# Side-chain variation in a nanobody against acylphosphatase

The target was acylphosphatase, a small enzyme that hydrolyses acyl phosphates. The site was a largely helical surface bordered by loops, and the binder was a nanobody of 118 residues. All structures and binding outcomes described here were predicted by computer, and none was measured in an experiment.

Target sequence: MIHKEILVKGKVQGVYFRATAKSVADKMGIRGAVKNTPDGHVWIAAEGPEGVLEEFIDWCRYGPSGAEVSHLEVTEGPLRHYPDFDILRK

Starting nanobody: DVQLVESGGGLVQPGGSLRLSCVASGFTFSKHSMGWVRQAPGKGLEWVSEILRRGYAFYADSVKGRFAISRDNAKNTLYLQMNRLKPEDTAVYYCARGEVFRGRIEYAGQGTQVTVSS

The predicted pose of the binder on its target:
């Protein structure tokens, strides 16, 4: 179990990124959270087995069909022990 | 342009197996998630399975443990191995590009008929 923070940049808000990310994470058994940032990005915290997280991060590079991801920043951090994967409003 | 051509359907007895293939052209296959949907007679589309670009696979509960989706990116081909087939699996099966598990189908093929009957 590892923890990654993922910052997704590009045309990524208003394209169902958060909803789609939750659907993918739930099917993959990933826990964490996703939100829009005020500066136009999508922020994700994701926790799971390393191999599964690598596949989820690869999905984030392309996102849902309406997204145009230009850059992805991934950092490792300590486990937060998220109980599920939630969309954060704020 | 984008083309998806399914094959491998047919008539099979309950408990039997079939392997469906889908050959893709007109796009960079390796950069897209792909999926299978099916339509039983008189019913709407039902999502069956999805595979991400690097091979991570999802399944509908009704097929989990019996079906296996795979892809060969070098051959631009998507596969569905269907084992322990049941009459309820009778449907036209479509290869699709898009967020297929969410019902967002960008492209689909013509379909291949699978009939499971005694």
């Amino acid at each position: 179990m590892i923890h990654k923070e993922i910052l997704v940049k590009g045309k990524v808000q208003g394209v169902y990124f958060r909803a789609t990310a939750k659907s993918v994470a739930d099917k993959m058994g990933i826990r964490g959270a996703v939100k829009n940032t005020p500066d136009g990005h999508v922020w994700i915290a994701a926790e799971g087995p390393e191999g599964v997280l690598e596949e989820f991060i690869d999905w984030c590079r392309y996102g849902p069909s309406g997204a145009e991801v230009s850059h992805l920043e991934v950092t490792e951090g300590p486990l937060r022990h998220y109980p599920d994967f939630d969309i954060l409003r704020k | 342009d984008v083309q998806l051509v399914e094959s491998g359907g047919g008539l099979v007895q309950p408990g039997g197996s079939l392997r469906l293939s889908c050959v893709a052209s007109g796009f960079t296959f390796s950069k897209h998630s792909m999926g299978w949907v099916r339509q039983a007679p008189g019913k709407g589309l039902e999502w069956v399975s999805e595979i991400l670009r690097r091979g991570y696979a999802f399944y509908a509960d009704s097929v989990k443990g019996r079906f296996a989706i795979s892809r060969d990116n070098a051959k631009n081909t998507l596969y569905l191995q269907m084992n322990r087939l049941k009459p309820e699996d009778t449907a036209v099966y479509y290869c699709a590009r898009g967020e297929v598990f969410r019902g967002r189908i960008e492209y689909a093929g013509q379909g291949t008929q699978v009939t499971v009957s005694s």

Residues are numbered sequentially along each chain, not by an antibody convention. Each step mutated the running best, initially the starting nanobody, and was compared with it. Mutations were carried forward only where stated.

Step 1. The nanobody received glycine in place of Tyr56 and arginine in place of Glu106. Tyr56 had rested against the target's Met28, Val52 and Glu55 and hydrogen-bonded to the Met28 backbone, while Glu106 had grazed target Ser65. Predicted affinity fell. No reliable binding pose emerged, plausibly because glycine left the ring's space empty, although the two mutations were not separated.

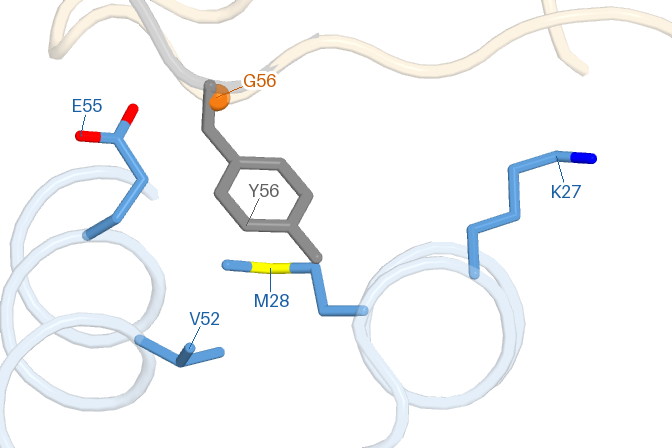
Glycine in place of Tyr56, overlaid on the earlier pose, with the old residue gray, the new one orange and target Lys27, Met28, Val52 and Glu55 blue. These views use one predicted model apiece and draw its polar contacts as dashes; the description keeps to bonds found in a majority of the models.

Step 2. Aspartate went in place of Lys31, leucine in place of Arg102 and isoleucine in place of Arg104. On the target, the lysine had brushed Tyr62, the first arginine had hydrogen-bonded to Thr20 and the second had lain against Tyr16. The result was a fall in predicted affinity. The complex was too uncertain to show which mutation was responsible.

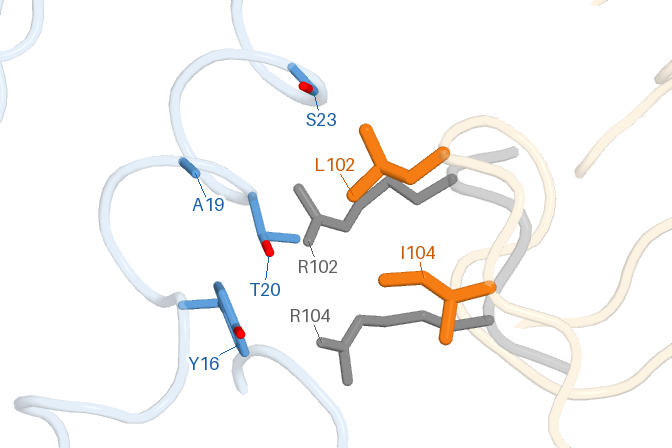
Leucine in place of Arg102 and isoleucine in place of Arg104, near target Tyr16, Thr20 and Ser23.

Step 3. This variant had lysine in place of Tyr56 and aspartate in place of Phe58. Both rings had touched the target's Met28, and Phe58 also its Lys27. Predicted affinity dropped, and the binder could not be placed with confidence. Charged groups were probably poor partners for a nonpolar methionine.

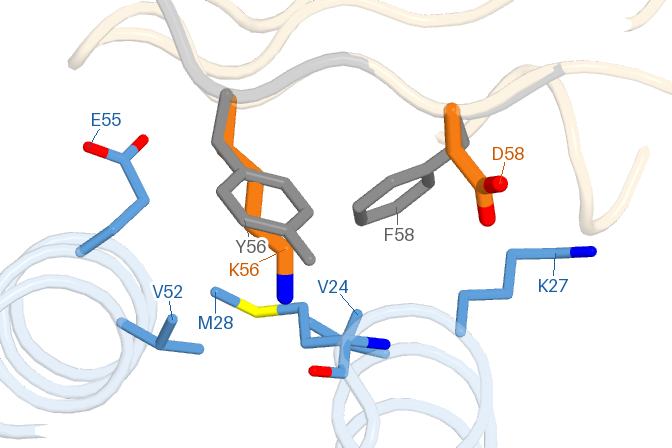
Lysine in place of Tyr56 and aspartate in place of Phe58, overlaid on the earlier pose beside target Lys27, Met28 and Glu55.

Step 4. Leucine was put in place of Glu99, glutamine in place of Phe101 and phenylalanine in place of Arg104. Glu99 had met the target's Pro64 and hydrogen-bonded to its Ser65 backbone, Phe101 had covered its Ser23, Val24 and Lys27, and Arg104 had touched its Tyr16. Predicted affinity fell, with no dependable pose. Losing the hydrogen bond, the aromatic packing or both could have accounted for this.

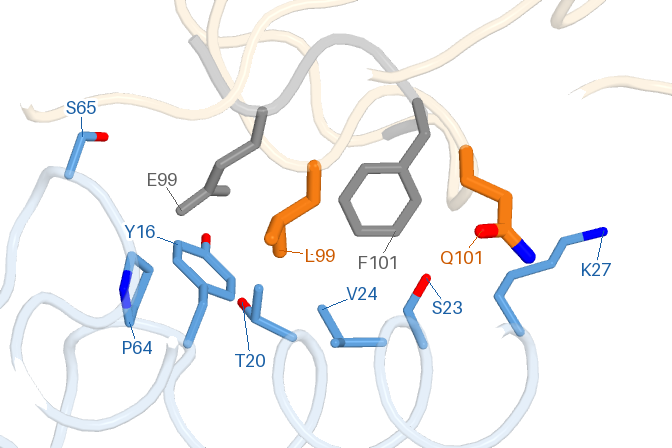
Leucine in place of Glu99 and glutamine in place of Phe101, with target Ser23, Val24, Lys27, Pro64 and Ser65.

Step 5. The sole mutation was arginine in place of Tyr56, the ring lying on target Met28, Val52 and Glu55. This lowered predicted affinity and left the pose unresolved. Arginine might in principle have paired with the glutamate, but it apparently could not make up for the tyrosine's contacts.

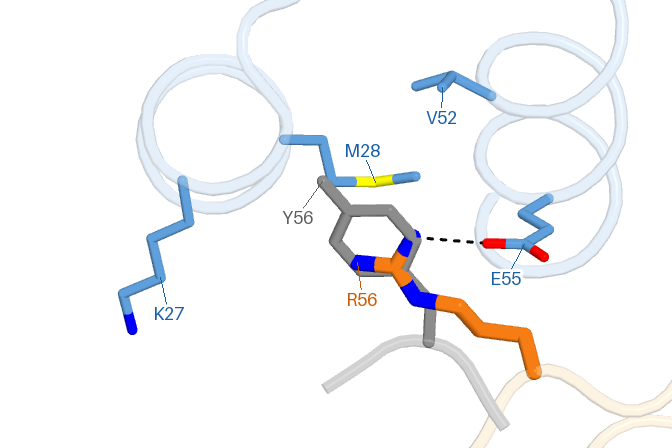
Arginine in place of Tyr56, with target Met28, Val52 and Glu55.

Step 6. Aspartate in place of Lys31, which had skimmed target Tyr62, accompanied phenylalanine in place of Tyr56, which had hydrogen-bonded to the target's Met28 backbone. Predicted affinity fell, and no contacts could be assigned reliably. Phenylalanine keeps the ring but lacks the hydroxyl, so that group may have mattered, though the aspartate clouded the comparison.

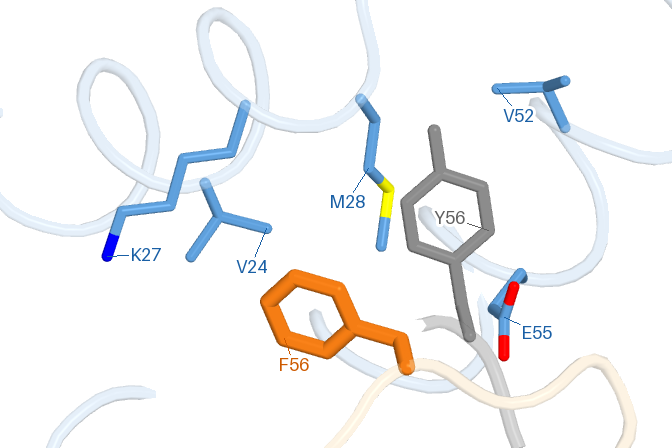
Phenylalanine in place of Tyr56, with target Met28, Val52 and Glu55.

Step 7. The binder took arginine in place of Leu52 and tyrosine in place of both Arg53 and Gly55. Leu52 had touched target Met28, and Gly55 had just reached target Glu55. Arg53 had lain against target Tyr62 and held target Asp58 through a salt bridge and a backbone hydrogen bond. Predicted affinity declined. With no trustworthy pose, crowding and the loss of these contacts remained only possible explanations.

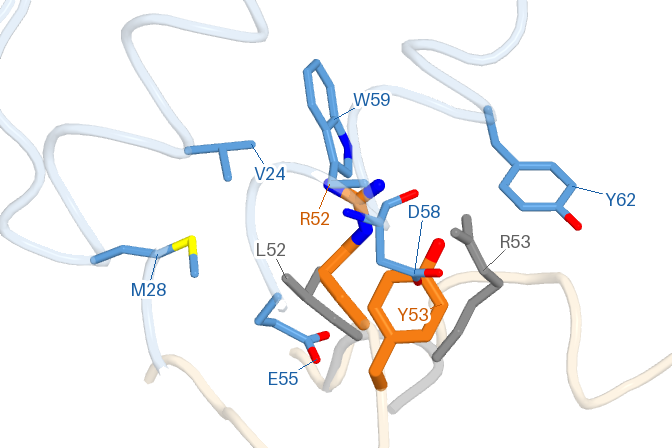
Arginine in place of Leu52 and tyrosine in place of Arg53, overlaid on the earlier pose near target Met28, Asp58, Trp59 and Tyr62.

Step 8. Alanine went in place of Val100, lysine in place of Arg104 and aspartate in place of Glu106. The valine had made no lasting contact, the arginine had met target Tyr16 and the glutamate had grazed target Ser65. Predicted affinity stayed about level, and the running best was retained. The new Ala100 also lacked a steady partner, while Lys104 and Asp106 only brushed target Ser65. These positions seemed to tolerate conservative changes.

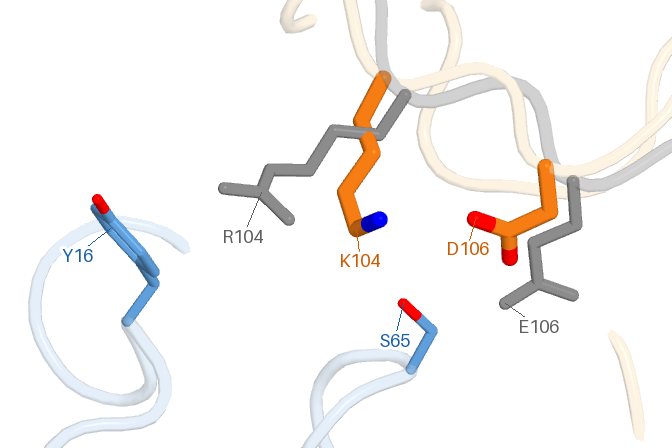
Lysine in place of Arg104 and aspartate in place of Glu106, with target Tyr16 and Ser65.

Step 9. This step combined leucine in place of Tyr56, isoleucine in place of Ala57 and lysine in place of Arg104. The tyrosine had covered the patch around target Met28, the alanine had lacked a steady contact and the arginine had touched target Tyr16. Predicted affinity fell, and the pose was uncertain. Since the lysine had been tolerated in step 8, the other two mutations were likelier causes.

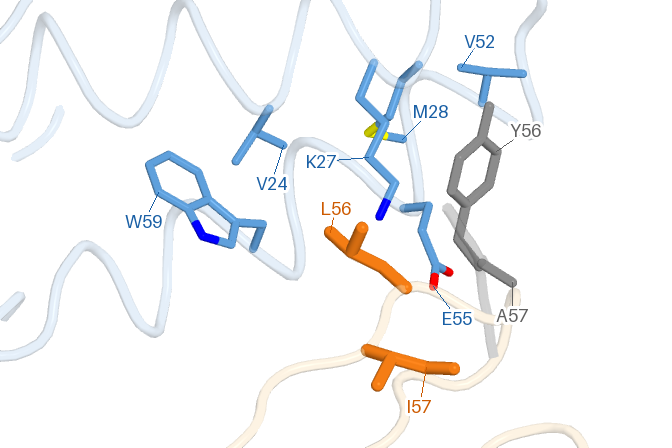
Leucine in place of Tyr56 and isoleucine in place of Ala57, with target Met28, Val52, Glu55 and Trp59.

Step 10. Lysine was set in place of Arg54, a neighbor of target Asp58, and leucine in place of Tyr56, a neighbor of target Met28. The pair lowered predicted affinity and gave no convincing complex. A nonpolar side chain alone was perhaps insufficient at binder position 56, though the lysine could have contributed.

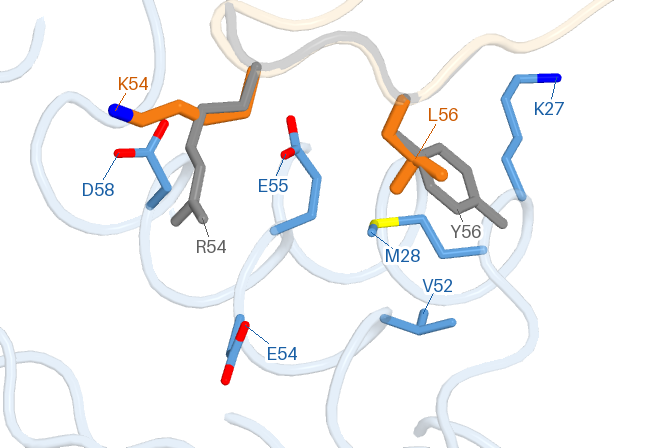
Lysine in place of Arg54 and leucine in place of Tyr56, overlaid on the earlier pose with target Met28, Glu54, Glu55 and Asp58.

Step 11. Arginine in place of Tyr56 was paired with methionine in place of Phe101. The tyrosine had met target Met28, Val52 and Glu55, and the phenylalanine target Ser23, Val24 and Lys27. Predicted affinity fell, without a settled pose. The arginine had been unfavorable alone, so little could be learned about the methionine.

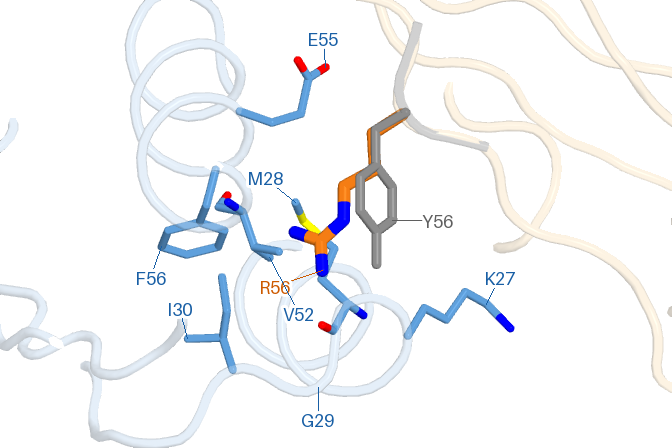
Arginine in place of Tyr56, overlaid on the earlier pose beside target Met28, Val52 and Glu55.

Step 12. The sole mutation was leucine in place of Ser33, which had made no lasting contact with the target. Predicted affinity rose, and the variant became the running best. Leu33 reached the target's Trp59, and covering that large nonpolar ring probably explained the gain. Nearby, binder Arg53 lost its salt bridge and hydrogen bond to target Asp58, and binder Arg54 took over the salt bridge. The backbones of Arg54 and Tyr56 also gained hydrogen bonds to target Glu55.

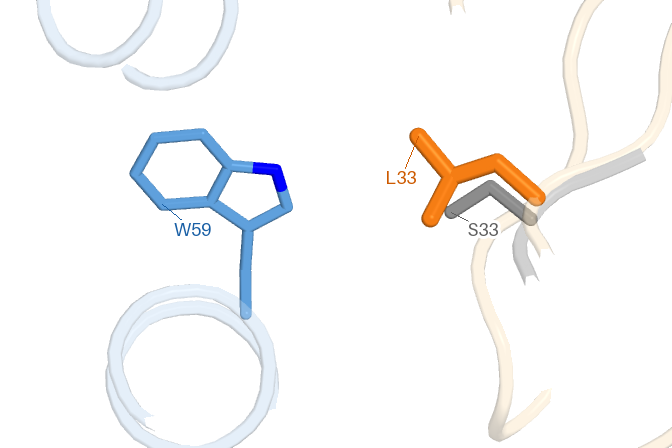
Leucine in place of Ser33, with target Trp59.

Step 13. Tyrosine went in place of Leu52, which now touched target Met28 and Glu55, and methionine in place of Phe58, which touched target Lys27 and Met28. A fall in predicted affinity followed. The pose was unreliable, but a bulkier residue at one position and a lost ring at the other may have disturbed the fit around Met28.

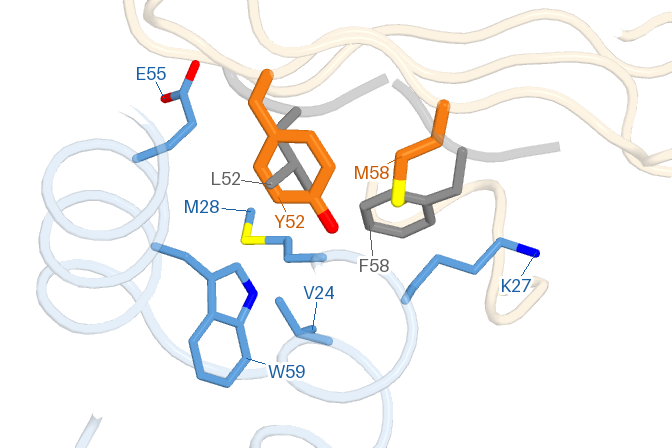
Tyrosine in place of Leu52 and methionine in place of Phe58, with target Lys27, Met28, Glu55 and Trp59.

Step 14. Serine was tried in place of Leu52, the side chain against target Met28 and Glu55. Predicted affinity fell steeply, and no clear pose remained. Small, polar serine presumably left nonpolar surface uncovered. Together with step 13, this suggested a need for something of leucine's size and character.

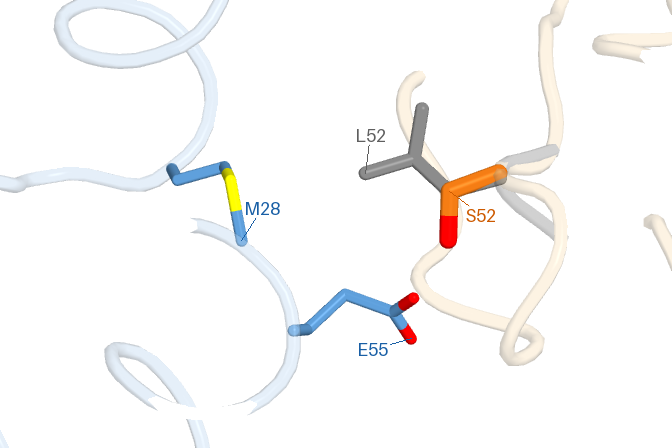
Serine in place of Leu52, overlaid on the earlier pose with target Met28 and Glu55.

Step 15. The variant carried tyrosine in place of Phe58, proline in place of Phe101 and serine in place of Arg104. The two rings had between them covered target Ser23, Val24, Lys27 and Met28, while the arginine now only grazed target Tyr16. The fall in predicted affinity was large, and the complex was poorly defined. Proline both removes an aromatic ring and constrains the backbone, making it a plausible but unproven cause.

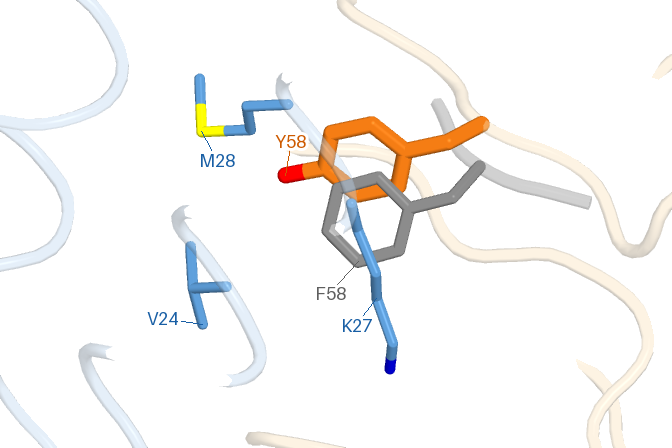
Tyrosine in place of Phe58, with target Val24, Lys27 and Met28.

Step 16. Aspartate went in place of Lys31, which had brushed target Tyr62, and leucine in place of Arg102, which had touched and hydrogen-bonded to target Thr20. Predicted affinity rose sharply, and both mutations entered the running best. Asp31 lay against target Tyr62 and hydrogen-bonded to it, Leu102 met target Ser23, and binder Arg104 now supplied a hydrogen bond to Thr20. Step 2 had included the same pair but removed Arg104, which may explain the contrast, although that variant also lacked Leu33.

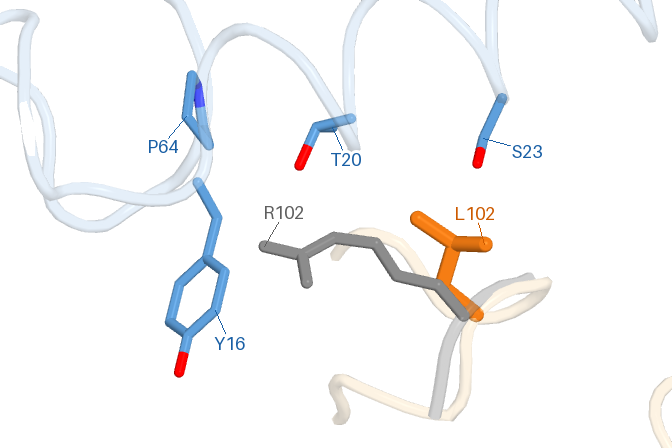
Leucine in place of Arg102, with target Tyr16, Thr20, Ser23 and Pro64.

Step 17. Glutamate was put in place of Tyr56, which still rested on target Met28, Val52 and Glu55. Predicted affinity fell a long way, leaving no credible pose. The mutation probably sacrificed ring packing while bringing a negative charge close to the target's Glu55.

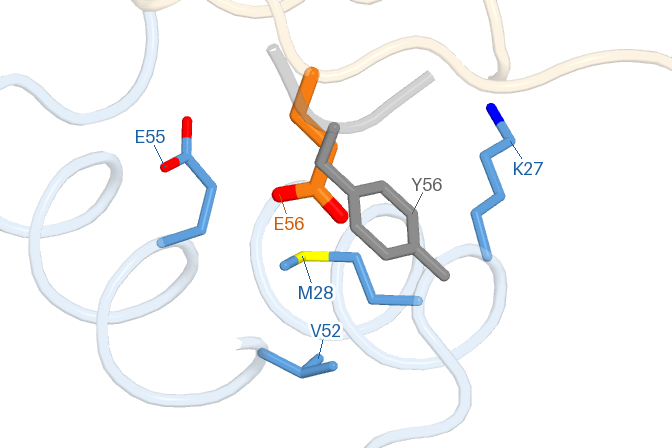
Glutamate in place of Tyr56, with target Met28, Val52 and Glu55.

Step 18. The binder received lysine in place of Leu33, its contact with target Trp59. Predicted affinity dropped sharply. Although the new contacts could not be established, the cost of burying a charge where leucine had fitted was a likely reason.

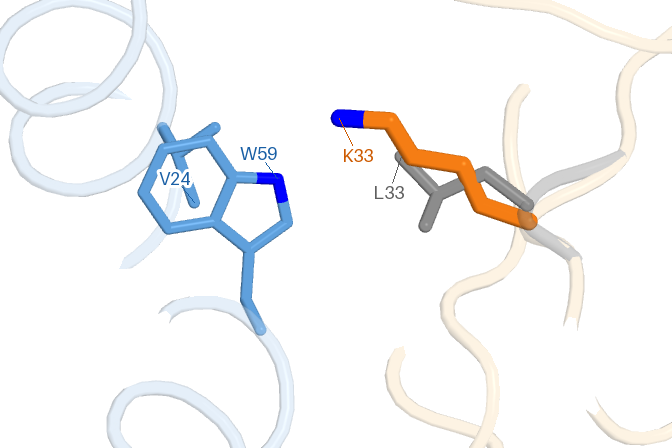
Lysine in place of Leu33, overlaid on the earlier pose with target Val24 and Trp59.

Step 19. Isoleucine went in place of Asp31, leucine in place of Arg53 and tryptophan in place of Phe58. The first two old residues had touched target Tyr62, the aspartate with a hydrogen bond, and the phenylalanine had lain on target Lys27. Predicted affinity rose, and all three mutations were kept. Ile31 and Leu53 both met that tyrosine, and Trp58 met the lysine. Elsewhere, binder Leu52 reached target Trp59, Leu102 reached target Thr20 and Glu99 gained a hydrogen bond to the target's Ser65 backbone. Target Glu55 lost its packing with binder Leu52 and Tyr56 and its hydrogen bond to the Gly55 backbone. Better nonpolar packing may have outweighed these losses, but no single mutation could be credited.

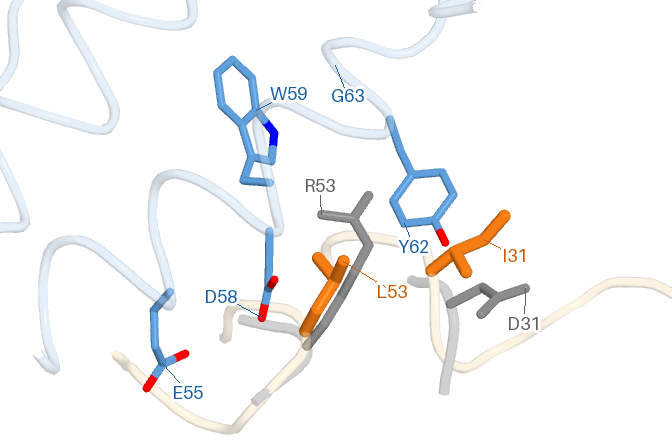
Isoleucine in place of Asp31 and leucine in place of Arg53, with target Asp58, Trp59 and Tyr62.

The design from step 19 was the best overall, with a confidently modelled interface and a predicted affinity far above that of the start. It differed from the starting nanobody in having Ile31, Leu33, Leu53, Trp58 and Leu102.

Final nanobody: DVQLVESGGGLVQPGGSLRLSCVASGFTFSIHLMGWVRQAPGKGLEWVSEILLRGYAWYADSVKGRFAISRDNAKNTLYLQMNRLKPEDTAVYYCARGEVFLGRIEYAGQGTQVTVSS

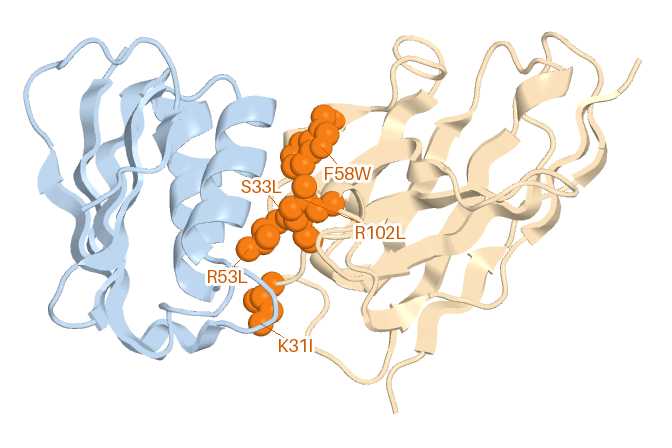
The whole final complex, with the target pale blue, the binder pale orange and the side chains that differ from the start as orange spheres.

For this target, the predictions favored a nonpolar and aromatic center. Binder Leu33 and Leu52 covered the target's Trp59, and Leu52 and Tyr56 covered its Met28. These three binder positions had the clearest support, because each was tested by single mutations. Evidence from combined mutations favored aliphatic side chains at binder positions 31 and 53 against target Tyr62, aromatic rings at 58 and 101 along the helix bearing target Lys27, and leucine at 102 beside target Thr20 and Ser23.

Around that center, the favored design kept polar partners: Arg54 for the target's Glu54 and Asp58, Glu99 and Glu106 for its Ser65, and Arg104 for its Thr20 and Tyr16. The predictions argued against lysine at binder position 33, serine at 52 and the replacement of Tyr56, most clearly by a charged residue. Every variant lacking Phe101 also had lower predicted affinity, although that residue was never changed alone.